Designing a minibinder for a SET domain-containing protein

The target is a SET domain-containing protein from Betaproteobacteria.

Target sequence: MAIDKTRLIDHLQTEVYCRLGISKVHGIGVFALRSIPKGAKPLVSLIKIKEFDFTKKEIKKLPASVRKEVEMFCYYDSKKYMVPSIGLNSMNMAFYMNHSKEPNVRYLKNGDIVALKQIKTDEELFFDYDEAFGEKHTF

Starting binder sequence: AVRRFLKSEFGSDLSYRELLEKAREAYRRDPDRFKERLNEGMADFYRDYGWVAVALVKQYFLAKVRGEIPP

All structures and effects on binding described here are computed predictions rather than measurements.

1. For binding to the target, Q59L is predicted to be neutral. In helix 4 of the binder, Gln59 rests against the target's Met72 and Phe73, whereas leucine only grazes Met72. The more hydrophobic side chain thus makes less contact, and the starting design remains the parent sequence.

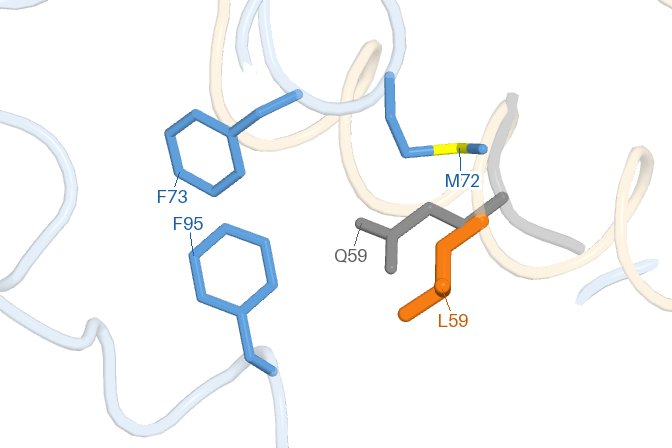
Q59L beside target Met72, Phe73 and Phe95, with the old side chain in gray, the new one in orange and target residues in blue. Here and below, any dashes link polar atoms that lie close in one sampled model; the description keeps to bonds found in a majority of the models.

2. With L56M, predicted binding improves. Leu56, in binder helix 4, sits among the target's Phe95, Tyr107 and Tyr129. Methionine keeps these partners and also reaches Ala94, probably because its longer, flexible chain adapts better to the aromatic pocket. Although binder Ala43 loses contact with target Tyr75, this variant becomes the parent sequence.

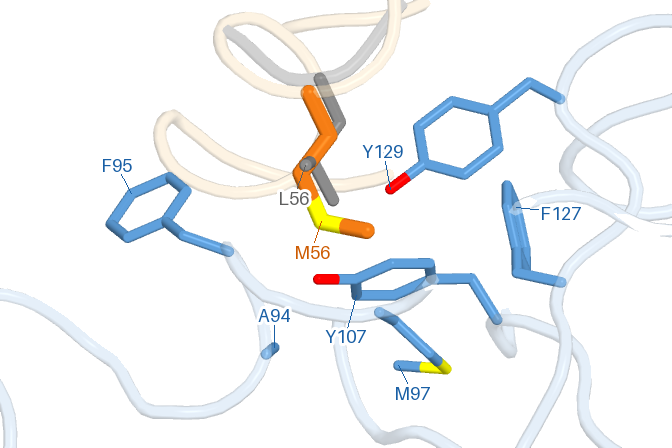
L56M among target Ala94, Phe95, Tyr107 and Tyr129.

3. Assuming the binder acquires R3L, V52I, M56L and K64I, the complex is expected to be less stable. In binder helix 1, Leu3 loses arginine's hydrogen bond to the backbone of target Thr138. In helix 4, Ile52 adds contact with target Asn92, Leu56 gives up target Ala94 and Tyr107 while gaining Phe127, and Ile64 trades a salt bridge with target Asp130 for contact with Phe133. Lost polar bonds and altered packing may both matter, and none of the mutations is kept.

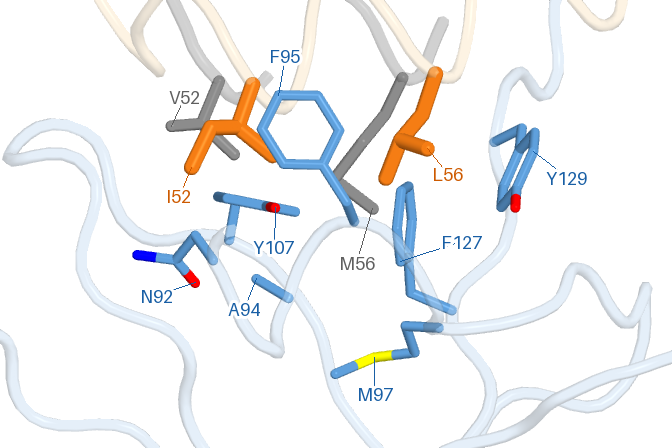
M56L and V52I near target Asn92, Ala94, Phe95, Tyr107 and Phe127.

4. In terms of predicted binding, V57L leaves the binder on par with the parent sequence. Either side chain at this helix 4 position lies against target Phe133, so the extra carbon finds no new partner. The parent sequence retains valine.

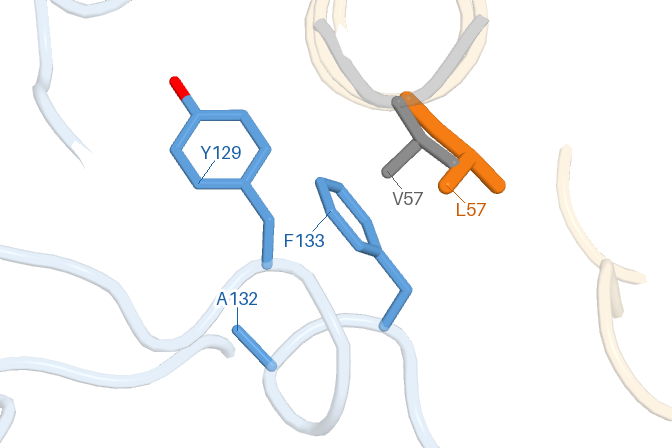
V57L beside target Tyr129, Ala132 and Phe133.

5. For binding to the target, D32R is modelled as neutral. Asp32, in binder helix 3, lies near the similarly charged target Glu71. Arginine removes this repulsion but forms no lasting contact, and binder Glu36 loses its salt bridge with target Lys56. The mutation is not carried forward.

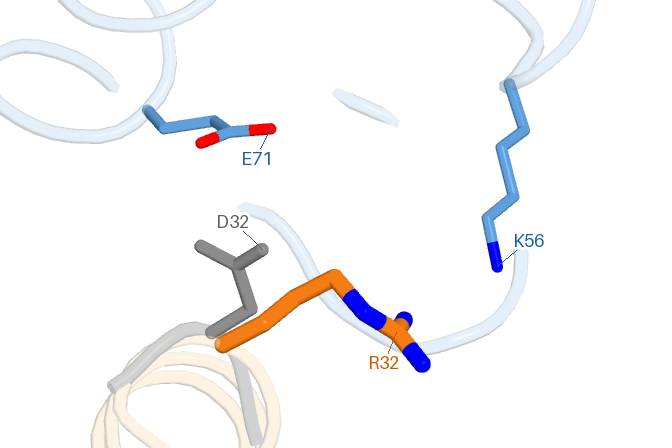
D32R with target Lys56 and Glu71.

6. With V52E, computed binding holds steady. In binder helix 4, glutamate preserves valine's contact with target Phe95 and adds a hydrogen bond to Asn92. Losses elsewhere, including the contact between binder Trp51 and target Phe95, may offset that gain. The parent sequence is unchanged.

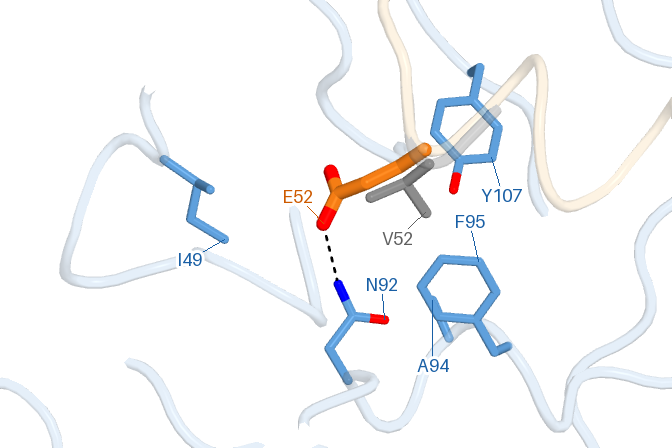
V52E near target Ile49, Asn92 and Phe95.

7. If the binder acquires E36R, the complex is predicted to be as stable as before. Glu36, in binder helix 3, forms a salt bridge with target Lys56, while arginine merely brushes Tyr76. The bridge therefore seems to contribute little, though Glu36 stays.

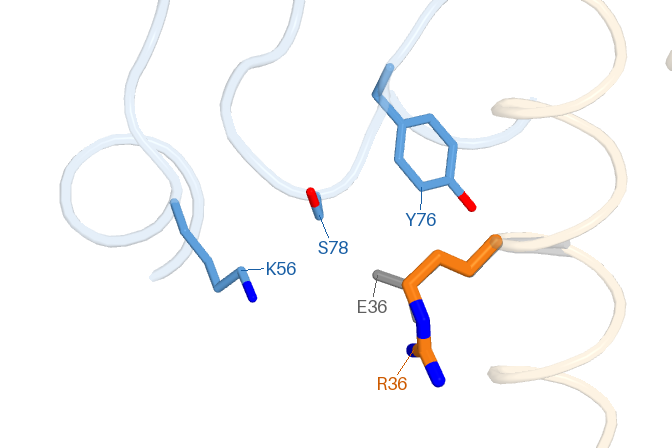
E36R with target Lys56, Tyr76 and Ser78.

8. In terms of modelled binding, Y60R makes the binder comparable to the parent sequence. Tyr60, in binder helix 4, lies against the target's His99, Tyr129 and Asp130 and hydrogen-bonds to the last. Arginine still contacts both rings and forms a salt bridge with Asp130, apparently doing a similar job. Tyrosine is retained.

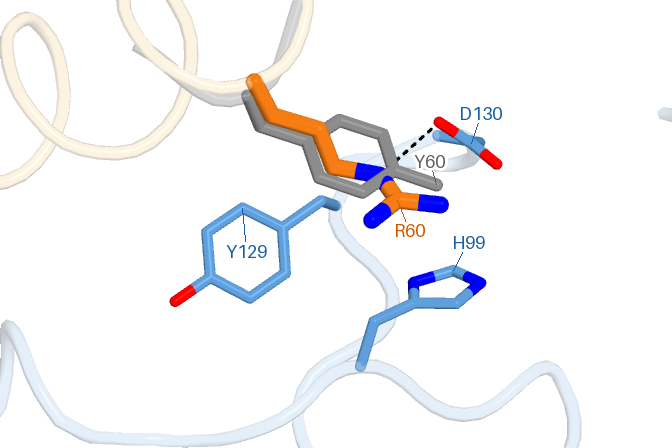
Y60R beside target His99, Tyr129 and Asp130.

9. For binding to the target, the combination of R3D, D48P, A53L and K58V is predicted to be severely detrimental. In the parent sequence, Arg3 and Lys58 hydrogen-bond to the target's backbone, Asp48 touches target Lys109, and Ala53 fits against target Tyr107 and Phe133. The variant cannot be placed reliably on the target, so its contacts are unknown. Lost hydrogen bonds, a proline in helix 3 and crowding at position 53 are all possible causes. The variant is discarded.

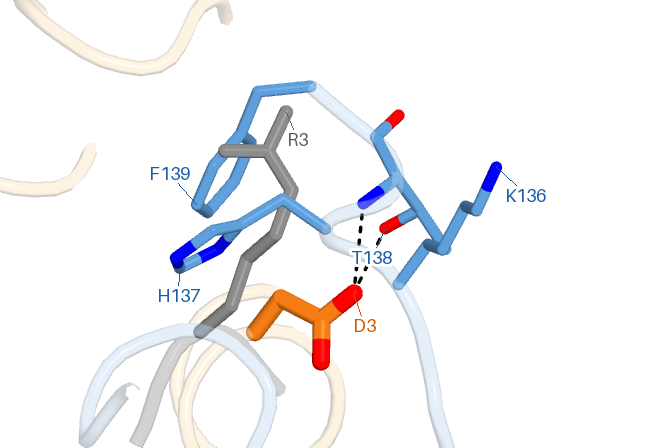
R3D with target Lys136, His137, Thr138 and Phe139.

10. With K58I, predicted binding weakens. From binder helix 4, Lys58 runs along target Met72 and donates hydrogen bonds to the backbone of Glu71 and Cys74. Isoleucine is shorter, has no side-chain donor and makes no persistent contact, which likely explains the decline. The salt bridge from binder Lys35 to target Glu71 also disappears. Lysine stays.

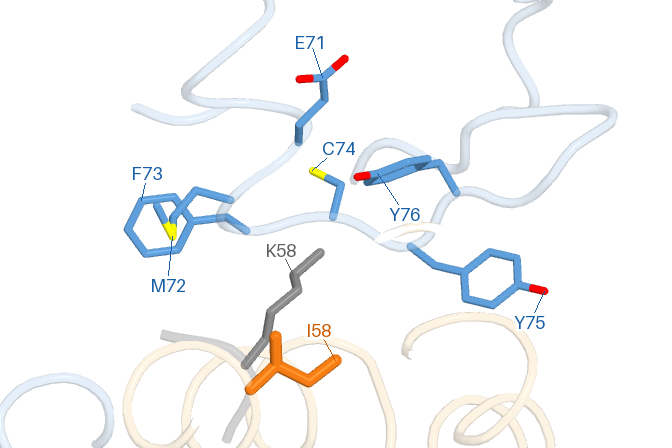
K58I near target Glu71, Met72 and Cys74.

11. Assuming the binder acquires Y27E, V52E, V54F and V57L, the complex is expected to be more stable. Position 27, in binder helix 2, has no regular partner before or after. In helix 4, Glu52 adds contact with target Ile49 and a hydrogen bond to Asn92, while Leu57 remains against target Phe133. Phe54 covers target Cys74 and Tyr75, where valine reaches only Tyr75. Since V52E and V57L each appear neutral alone, the new ring is a plausible contributor, but no variant isolates it. All four mutations enter the parent sequence.

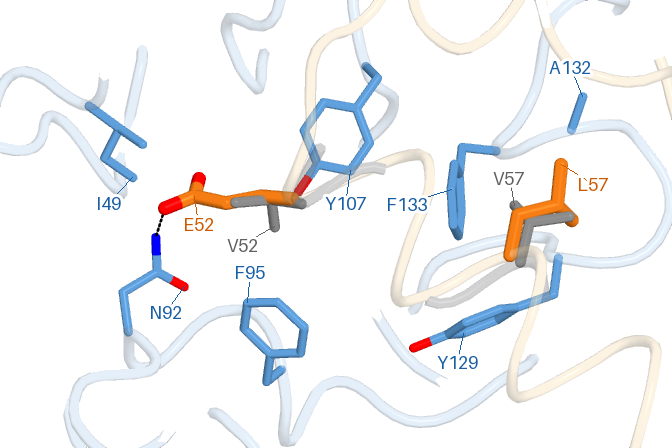
V52E and V57L with target Ile49, Asn92, Phe95 and Phe133.

12. In terms of predicted binding, K35R, A53K, M56L and K58S together make the binder inferior to the parent sequence. In helix 3, Arg35 exchanges a salt bridge with target Glu71 for hydrogen bonds to the backbone of Glu71 and Met72. Binder Lys53 reaches target Ile113 and the backbone of Gly111. However, binder Leu56 keeps only target Ala94 and Phe95 from methionine's broad pocket, and binder Ser58 loses lysine's hydrogen bonds. These losses may outweigh the gains, and the variant is dropped.

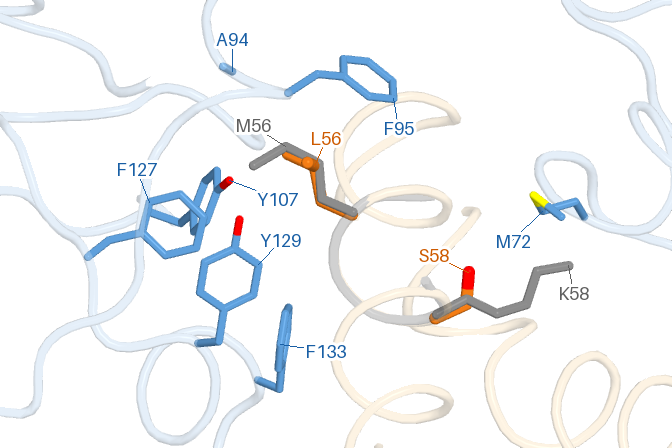
M56L and K58S with target Met72, Ala94, Phe95, Tyr107 and Tyr129.

13. For binding to the target, A53D is computed to be strongly detrimental. Ala53, in binder helix 4, sits against the ring of target Tyr107. With aspartate, no trustworthy arrangement of the complex emerges, perhaps because burying a carboxylate against this aromatic surface is costly. Alanine is kept.

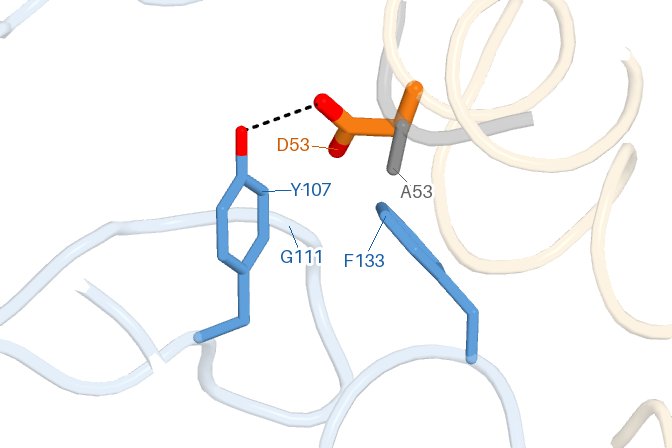
A53D with target Tyr107, Gly111 and Phe133.

14. With N39Q, modelled binding weakens sharply. Asn39, in binder helix 3, contacts target Tyr75 and Tyr76 and hydrogen-bonds to the latter's backbone. Glutamine keeps the Tyr76 interactions but loses Tyr75, and binder Glu36 lets go of target Asp77 and Ser78. The extra methylene may disturb a close fit, although the contacts do not fully explain so large an effect. Asparagine remains.

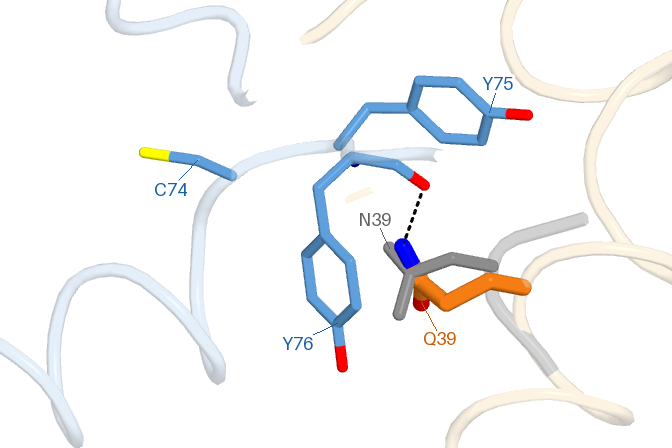
N39Q beside target Cys74, Tyr75 and Tyr76.

15. If the binder acquires Y49F, the complex is expected to be as stable as before. At this helix 3 position, either ring lies against the target's Tyr107, Leu108 and Lys109, suggesting that the hydroxyl is dispensable. The parent sequence keeps tyrosine.

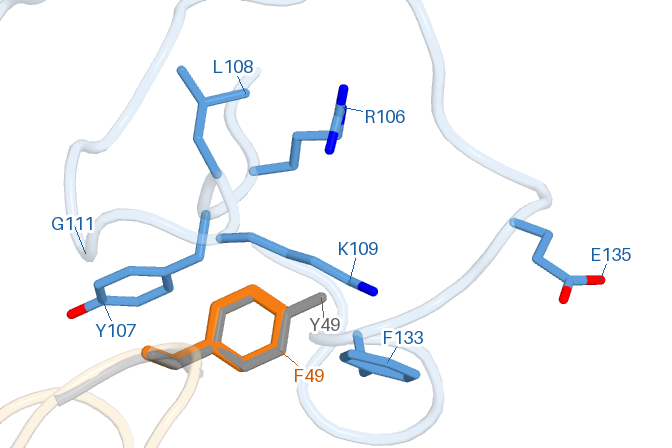
Y49F near target Tyr107, Leu108 and Lys109.

16. In terms of predicted binding, D32R makes the binder superior to the parent sequence. Repulsion between binder Asp32 and target Glu71 gives way to a salt bridge, and arginine also contacts target Tyr76, despite the positive charge of target Arg67 nearby. Binder Lys35 loses its own bridge to Glu71 but rests against it. The same mutation appears neutral in variant 5, so the mutations adopted in variant 11 presumably help arginine engage. D32R is kept.

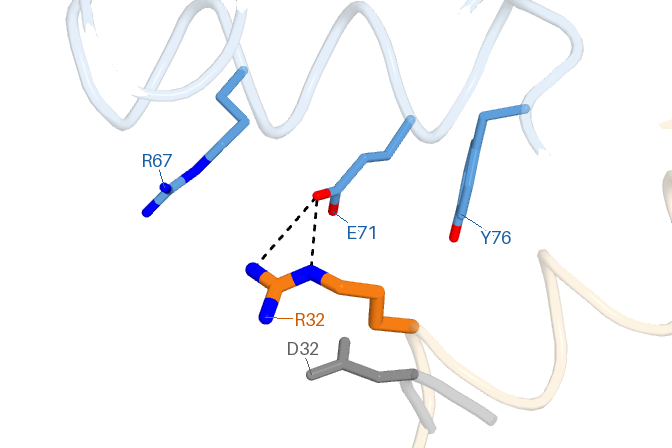
D32R with target Arg67, Glu71 and Tyr76.

Variant 16 is the best design overall and is predicted to bind far better than the start. It carries Y27E, D32R, V52E, V54F, L56M and V57L.

Final binder sequence: AVRRFLKSEFGSDLSYRELLEKAREAERRDPRRFKERLNEGMADFYRDYGWEAFAMLKQYFLAKVRGEIPP

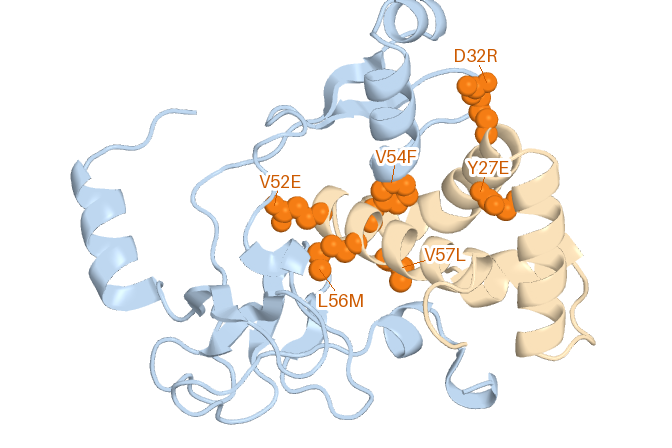
The final complex, with the target in pale blue, the binder in pale orange and side chains that differ from the start as orange spheres.

The predictions favor an interface carried by binder helices 3 and 4. In helix 4, they prefer flexible methionine at 56 for the target's aromatic pocket, small alanine at 53 against target Tyr107, and lysine at 58 to bond with the target's backbone. An aromatic ring at 54 is favored in company with glutamates at 27 and 52 and leucine at 57. In helix 3, they prefer the short amide of asparagine at 39 and, once those companion mutations are present, arginine at 32 opposite target Glu71.

There is more freedom at binder position 49, where tyrosine or phenylalanine serves, and at 60, where tyrosine or arginine can pair with target Asp130. The predictions argue against aspartate at 53, glutamine at 39, a return to leucine at 56, and short side chains at 58 that give up the hydrogen bonds to the target's backbone.